The target is the nucleoid-associated protein YbaB.

Target sequence: MTFPALDRIEALARNLDGWQRELGARMAELEQSSAEGVSDSGLVTVTAAADGKILSTEINARAMRFDSYTLAEEFTAAANRAQEAAAARVREIVGEVMGNTPAADRPSDDGYGHDRY

Starting binder: DNDTFPFSVLGVSFSATLENLEEIAHQIADLILAATIKELKKAIKDLKKAKKELENYKKSKYYKYTKKAINFGIFLAKELLKVKSA

Structure prediction before any mutation:
């Protein structure tokens, strides 16, 4: 027989074991994934790996009308967005793994079904 | 015997109790998810130090649960280091 608080703590221990197992499986998947970022004009698209490495850049021919300063700003924005999207995917997966656990023990509160971002 | 276990990760202080272990696990995860490669290496070092210091609390009823939370933080930091270093 255990006290109610100990029952919850033992459930946490099982959740931690499950989180570790599930996260490990999902992280191997992430090492091979990528994410895209698009510039404000839509004419520059950068693809980044989960580690932030830039894998490719696509520049629409119409972007060649930009001066070099504007094109550099377009690339910078697209690259930053690609890297953030890759990082956000990692955060999303960890949140899914950990968020599938004892949130039900708390008042369902924080307003809405917000996206994590 | 003691009601709390103090430790720090990346300069953030924690005080583990039975009531807050789940919150601490989430807070450690949040720190690690925001960390750079350099910070991930330091977080692993900080967490391993905390795990070593936890050995002074072996008789506490929260010892094994606190240890699991710290081990989870180490695991997460190591996995993210692999992802960011690949």
């Amino acid at each position: 027989m255990t006290f109610p608080a100990l029952d919850r703590i033992e459930a946490l221990a099982r959740n931690l074991d499950g989180w570790q197992r599930e996260l490990g499986a999902r992280m191997a998947e992430l090492e091979q994934s990528s994410a895209e970022g698009v510039s404000d004009s839509g004419l520059v698209t950068v693809t980044a790996a989960a580690d932030g490495k830039i894998l490719s850049t696509e520049i629409n021919a119409r972007a060649m009308r930009f001066d070099s300063y504007t094109l550099a700003e377009e690339f910078t924005a697209a690259a930053n967005r690609a890297q953030e999207a890759a990082a956000a995917r990692v955060r999303e997966i960890v949140g899914e793994v950990m968020g599938n656990t004892p949130a039900a023990d708390r008042p369902s509160d924080d307003g809405y079904g917000h996206d994590r971002y | 015997d003691n009601d709390t276990f103090p430790f720090s990760v990346l300069g953030v202080s924690f005080s583990a109790t039975l009531e807050n272990l789940e919150e601490i696990a989430h807070q450690i995860a949040d720190l690690i998810l925001a960390a750079t490669i350099k910070e991930l290496k330091k977080a692993i070092k900080d967490l391993k130090k905390a795990k070593k210091e936890l050995e002074n609390y072996k008789k506490s009823k929260y010892y094994k649960y606190t240890k699991k939370a710290i081990n989870f933080g180490i695991f997460l930091a190591k996995e993210l280091l692999k992802v960011k270093s690949a």

All structures and binding changes here are computed, not measured.

The first design is K84R+A86Y, at the binder's C-terminal end, where Lys84 and Ala86 only graze target Asp51. The model says the pair leaves the interface about as strong as before. Tyr86 now rests on Asp51, Arg84 still grazes it, and binder Val83 meets target Glu31, but these contacts seem to add little. The starting binder remains the parent, the best design so far and the base for the next swap.

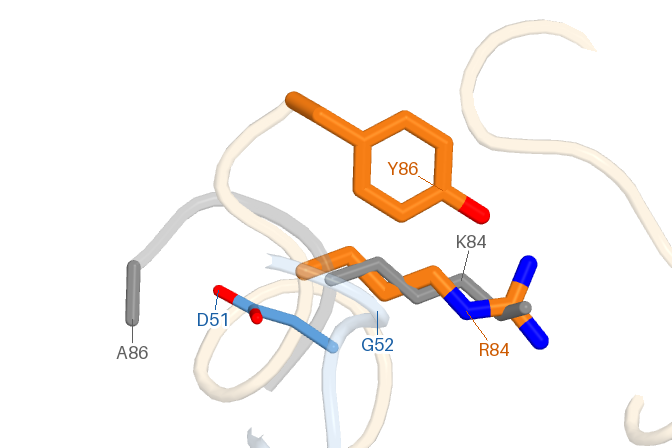
K84R+A86Y near target Asp51 and Gly52, with the old binder laid onto the new pose, old side chains gray, new ones orange and target residues blue. Here and below, any dashes link polar atoms that lie close in one sampled model; the text goes by what most predictions agree on, which may be fewer bonds.

K68Y replaces a helix 3 lysine that lies against target Ala13 and forms a salt bridge with Asp17. With this swap in the sequence, predicted affinity is far lower. No reliable bound structure emerges. Tyrosine has no positive charge to pair with Asp17, which is a likely cause.

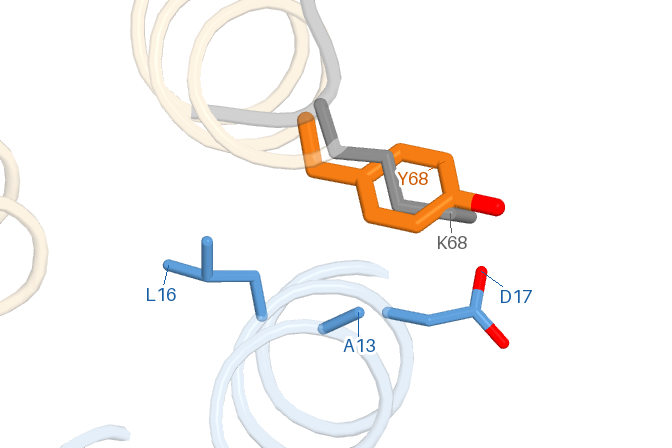
K68Y beside target Ala13, Leu16 and Asp17.

V83N changes a valine near the end of helix 3 that brushes target Met27, Ala50 and Asp51. If tested, it should come out far behind the parent. The model cannot place this variant with confidence. Though the valine's contacts are light, the spot beside Met27 probably suits a nonpolar side chain better than an amide.

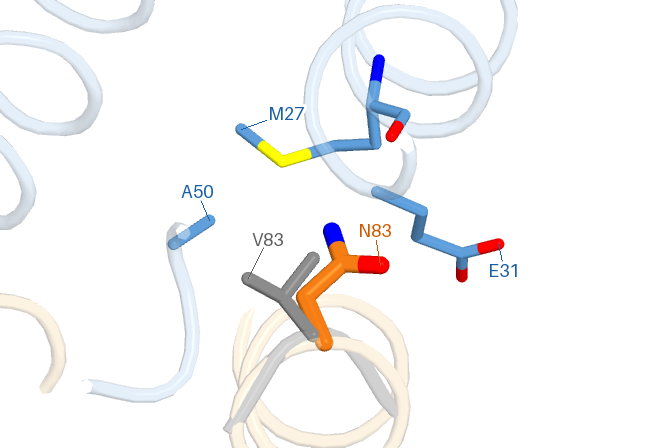
V83N laid onto the parent's pose, with target Met27, Glu31 and Ala50.

Y65R swaps a helix 3 tyrosine that covers target Ile9 and Ala13 and hydrogen-bonds to Glu10. Binding is expected to fall steeply relative to the parent. The binder's placement becomes uncertain. Arginine could in principle pair with Glu10, but its flexible, charged side chain is likely a poor substitute for a ring on this nonpolar patch.

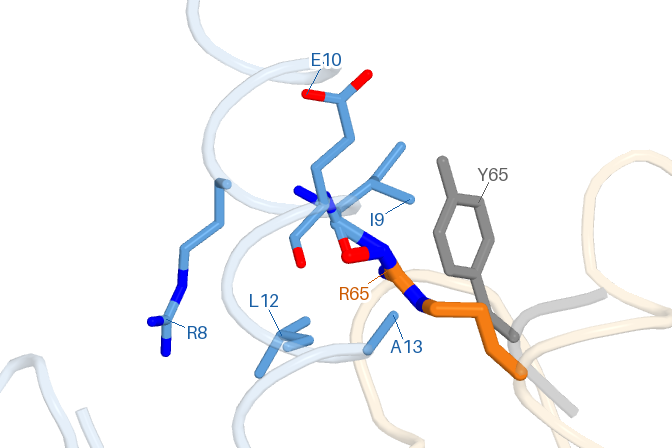
Y65R among target Arg8, Ile9, Glu10, Leu12 and Ala13.

A25W alters a helix 1 alanine that just reaches target Leu16, Trp19 and Met98. On this prediction, the swap would weaken binding. There is no dependable structure to read contacts from, but tryptophan may be too large for the space between these residues.

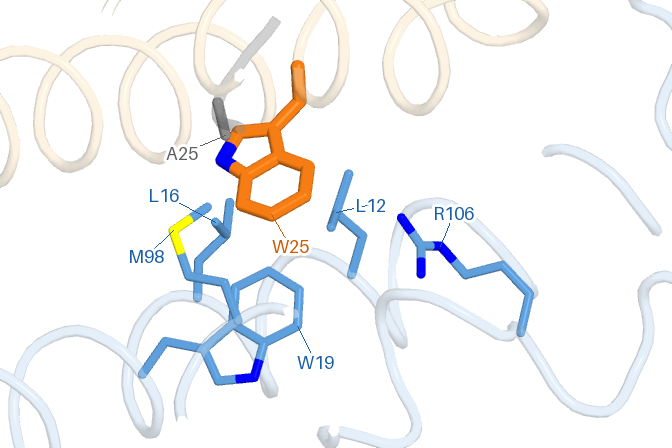
A25W with target Leu12, Leu16, Trp19 and Met98.

F72H replaces the helix 3 phenylalanine seated among target Trp19, Gln20, Leu23 and Met98. The model says this greatly weakens the interface, and it settles on no clear binding mode. Histidine keeps a ring but is smaller and more polar, probably a poor match for this largely hydrophobic pocket.

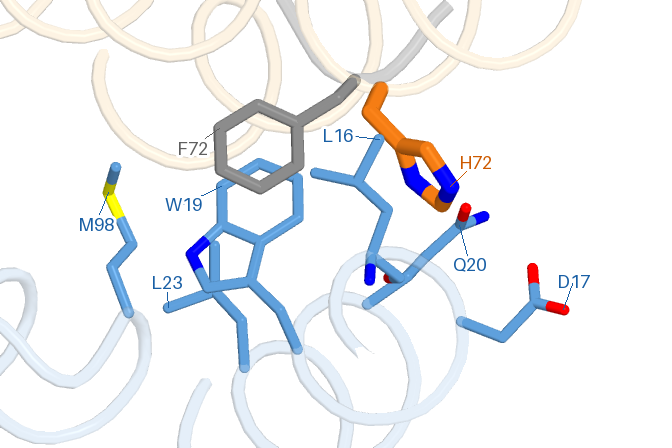
F72H among target Leu16, Trp19, Gln20, Leu23 and Met98.

S85A changes a serine at the end of helix 3 that has no consistent contact with the target. Once it is in the sequence, computed affinity is essentially unchanged. Alanine makes no lasting contact either, which likely explains the indifference, and the parent keeps Ser85.

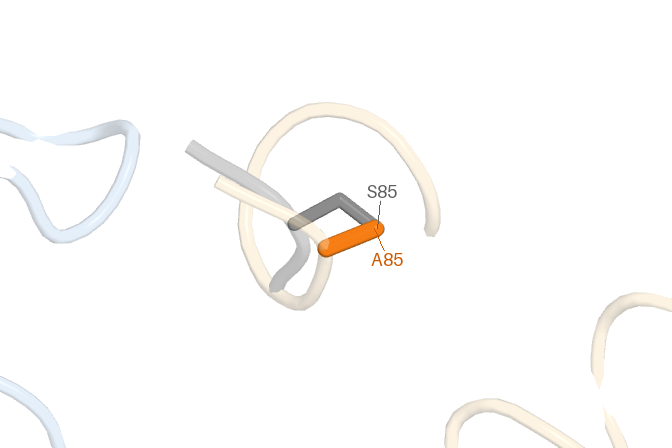
S85A with the old binder laid onto the new pose and no target residue near enough to draw.

H26V+K68I changes two helices at once. Binder His26 lies on target Trp19 and Met98, while binder Lys68 touches Ala13 and pairs with Asp17. In a test, this design should trail the parent by a wide margin. It has no trustworthy docked arrangement. Losing the salt bridge would fit the K68Y result, though the effects of the two swaps cannot be separated.

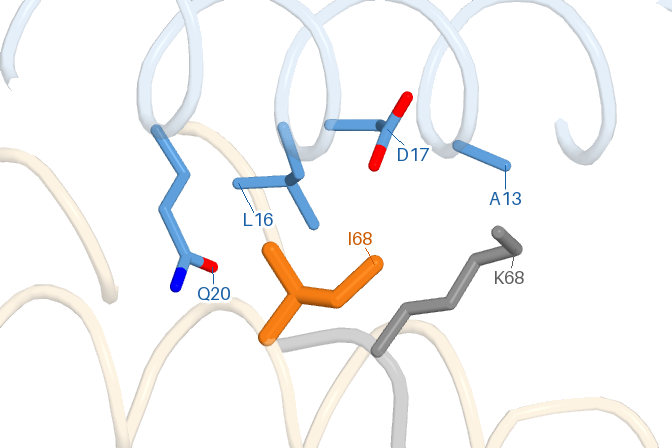
The K68I swap beside target Ala13, Leu16, Asp17 and Gln20.

Y65N+K68E replaces both the tyrosine on target Ile9, Glu10 and Ala13 and the lysine paired with target Asp17. Binding is expected to drop sharply from the parent's level. The model offers no convincing complex. Asparagine covers less surface than tyrosine, and glutamate would put a negative charge next to Asp17, so either or both could be responsible.

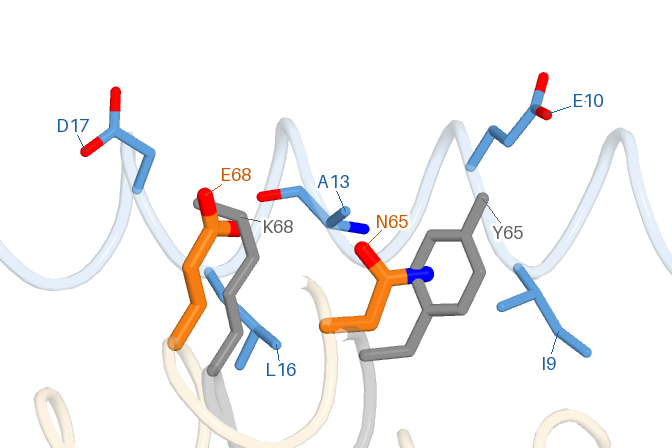
Y65N+K68E with target Ile9, Glu10, Ala13, Leu16 and Asp17.

H26W+F72N alters two binder residues that share target Trp19 and Met98, with Phe72 also reaching Gln20 and Leu23. By this prediction, the pair would make binding much weaker. The bound geometry is unresolved. As with F72H, a smaller polar residue probably fails to fill the pocket, although the new tryptophan may do harm of its own.

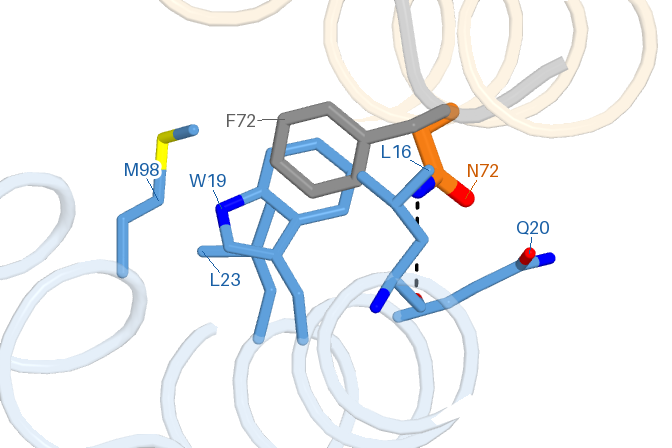
The F72N swap among target Leu16, Trp19, Gln20, Leu23 and Met98.

E79L replaces a helix 3 glutamate that lies against target Met27. The model says it greatly strengthens the interface. Leu79 contacts both Leu23 and Met27 of the target. Binder Lys82 also settles onto Met27, and Val83 onto Met27 and Leu30, while binder Phe75 and Leu76 lose their contacts with Gly24 and Leu23, respectively. The likely reason is that leucine buries nonpolar surface where glutamate had to hold a charge against a hydrophobic stretch of helix. E79L is carried forward in the new parent.

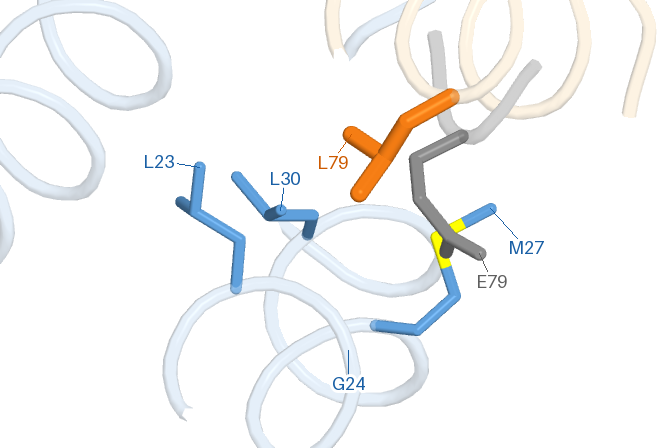
E79L beside target Leu23, Gly24, Met27 and Leu30.

Y65W swaps the tyrosine that, in this parent, rests on target Ile9, Glu10 and Ala13. With tryptophan in place, modelled affinity is lower. Trp65 keeps Ile9 and picks up Leu12, but leaves Glu10 and Ala13. The larger ring apparently sits differently, so being aromatic is not enough here.

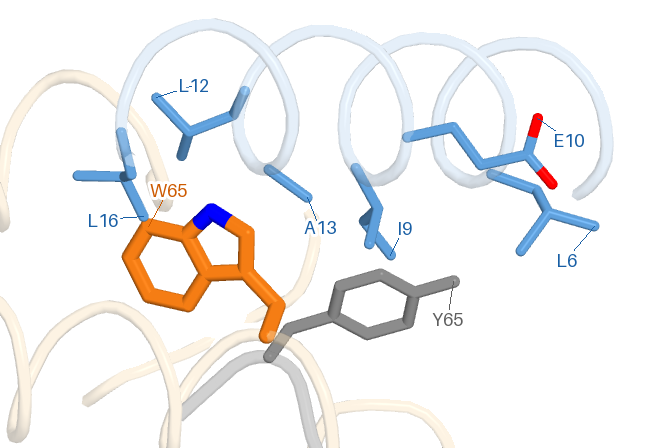
Y65W with target Ile9, Glu10, Leu12 and Ala13.

Y65S changes the same tyrosine over target Ile9, Glu10 and Ala13. If tested, it should finish behind the parent. Ser65 only skims target Ile9 and Leu16. It retains a hydroxyl group but is probably too short to cover the patch.

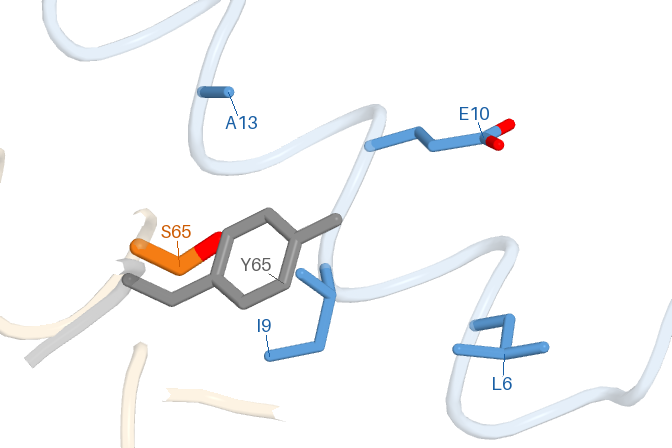
Y65S with target Leu6, Ile9, Glu10 and Ala13.

L80I+A86S changes a helix 3 leucine that grazes target Val90 and the terminal alanine, which grazes target Asp51 and Lys53. Binding is expected to increase relative to the parent. Ile80 lightly touches Val90 and Val94, and Ser86 lightly touches Asp51. Such faint contacts do not explain the gain, and neither swap can be credited alone. Both pass into the new parent.

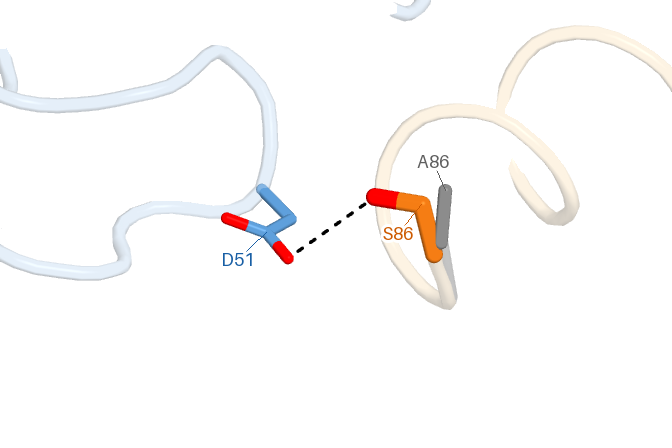
The A86S swap near target Asp51.

L33P replaces a helix 1 leucine that leans on target Arg91 and Val94. On this prediction, binding would be weaker. Pro33 still meets both residues, but binder Phe75 loses contact with target Leu23. Proline cannot donate a backbone hydrogen bond, so it may strain helix 1 and disturb the fit further away.

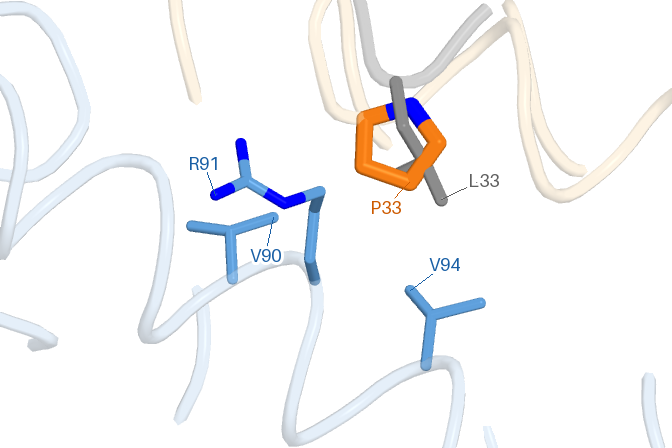
L33P beside target Val90, Arg91 and Val94.

E22R+V83M changes a helix 1 glutamate lying on target Leu12 and Trp19, and the valine now on target Met27 and Leu30. The model says the pair weakens the interface. Arg22 keeps only Leu12, while Met83 keeps Leu30 and trades Met27 for Ala50 and Val90. Elsewhere, binder Leu21 loses target Leu12 and binder Tyr65 gains target Glu10. The longer side chains may fit less snugly, but the loss cannot be assigned to either one.

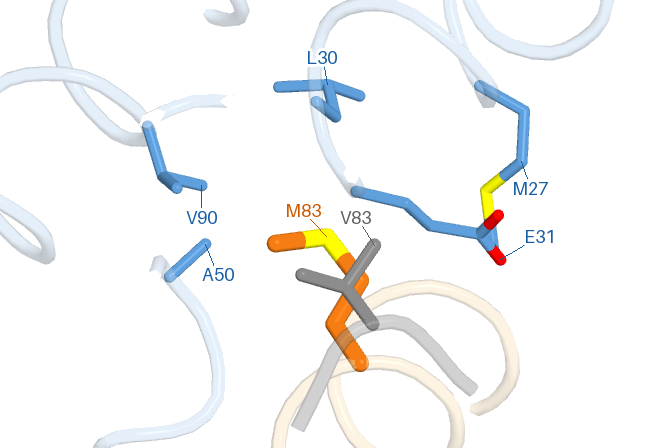
The V83M swap among target Met27, Leu30, Glu31, Ala50 and Val90.

A25V alters the helix 1 alanine at the edge of contact with target Leu16, Trp19 and Met98. Once it is in the sequence, predicted affinity is higher. Val25 sits against Leu16, and binder Leu21 and Tyr65 gain contacts with target Ile9 and Glu10, respectively. Binder Glu22 lets go of target Trp19, as does binder Leu76 of target Val94. Valine seems to fill a small gap that alanine leaves open and that tryptophan, on an earlier parent, probably overfills. A25V joins the parent.

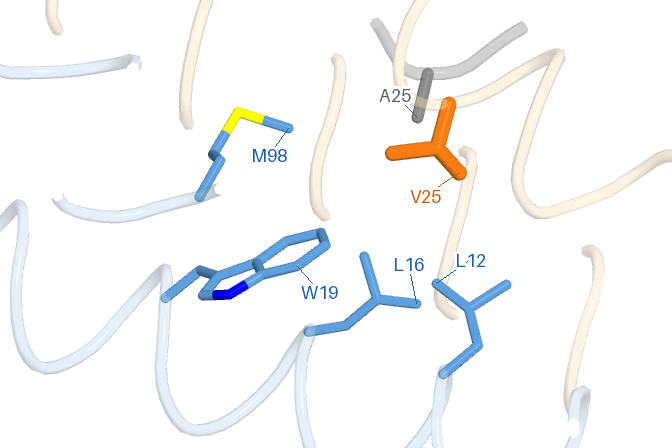
A25V with target Leu12, Leu16, Trp19 and Met98.

V83K swaps the valine resting on target Met27 and Leu30. Put to the test, it should land far behind the parent. Lys83 finds no stable contact, and the binder shifts on the target. Binder Lys82 loses Met27, and binder Glu19 loses a backbone hydrogen bond with target Arg8. Taken with V83N, this suggests that the patch tolerates polar and charged side chains poorly.

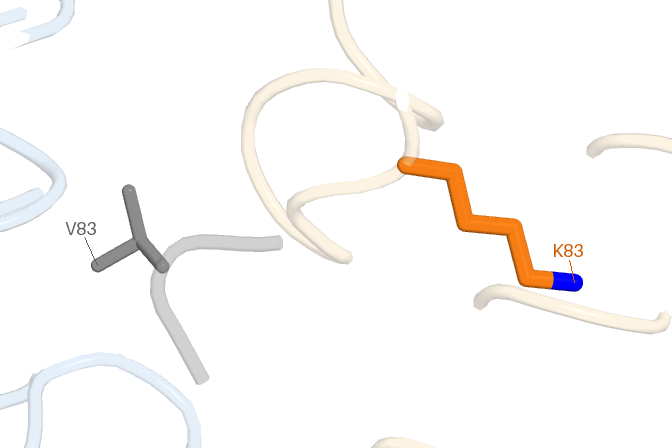
V83K with the old binder laid onto the new pose and no target residue near enough to draw.

L18A replaces a helix 1 leucine that touches target Met1 and Ile9. Binding is expected to stay about level with the parent. Ala18 only brushes target Ala5 and Ile9, and the backbone hydrogen bond between binder Glu19 and target Arg8 is lost. Binder Tyr62 comes into contact with Ile9, which may compensate. The parent keeps Leu18.

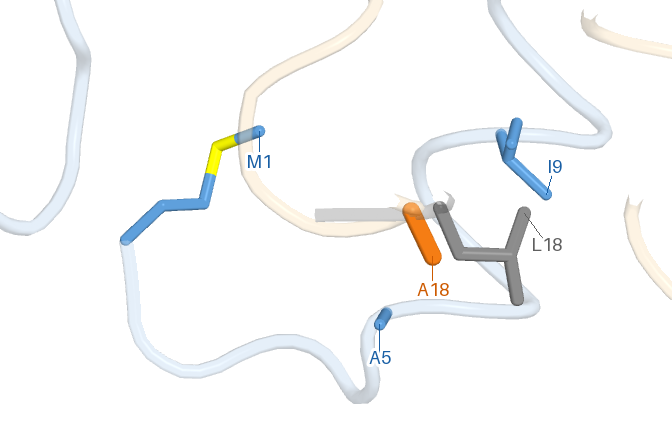
L18A near target Met1, Ala5 and Ile9.

The best design overall is the starting binder with A25V+E79L+L80I+A86S. It is predicted to bind far better than the start, and its interface is modelled with confidence.

Final binder: DNDTFPFSVLGVSFSATLENLEEIVHQIADLILAATIKELKKAIKDLKKAKKELENYKKSKYYKYTKKAINFGIFLAKLILKVKSS

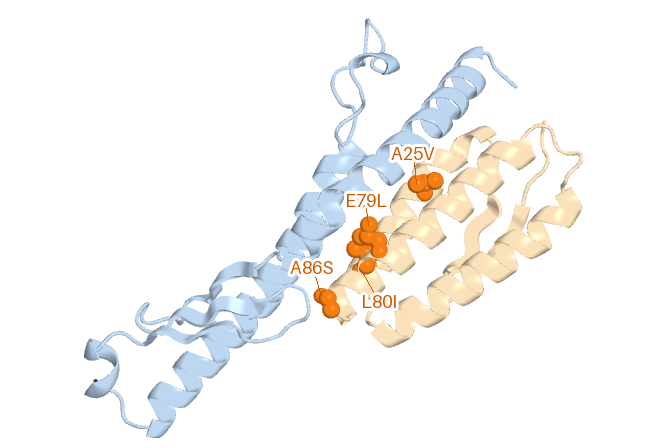
The whole final complex, with the target pale blue, the binder pale orange and the side chains that differ from the start as orange spheres.

The predictions favor a binder that covers the target's helical face from Ile9 to Leu30 with well-fitted, mostly nonpolar side chains. On binder helix 3, they favor Phe72 in the pocket formed by target Leu16, Trp19, Gln20, Leu23 and Met98, with Phe75 alongside. Position 65 does best with tyrosine over target Ile9, Glu10 and Ala13, and position 68 with a lysine that pairs with target Asp17. Further along, Leu79 and Val83 suit the hydrophobic surface around target Met27 and Leu30, with leucine in place of glutamate giving the largest predicted gain. Binder Lys82 borders that patch with a salt bridge to target Glu31.

On binder helix 1, the predictions favor a modest hydrophobic residue, Val25, against target Leu16, and a helix-friendly Leu33 against target Arg91 and Val94. Binder His26 and Ala29 cover target Met98, though neither is varied alone. Ile80 and Ser86 are favored as a pair, while the swaps tried at positions 18, 84 and 85 make little difference. The predictions argue against polar residues at 72 or 83, a negative charge at 79, loss of the positive charge at 68, replacing the tyrosine at 65, a very bulky side chain at 25 and proline at 33.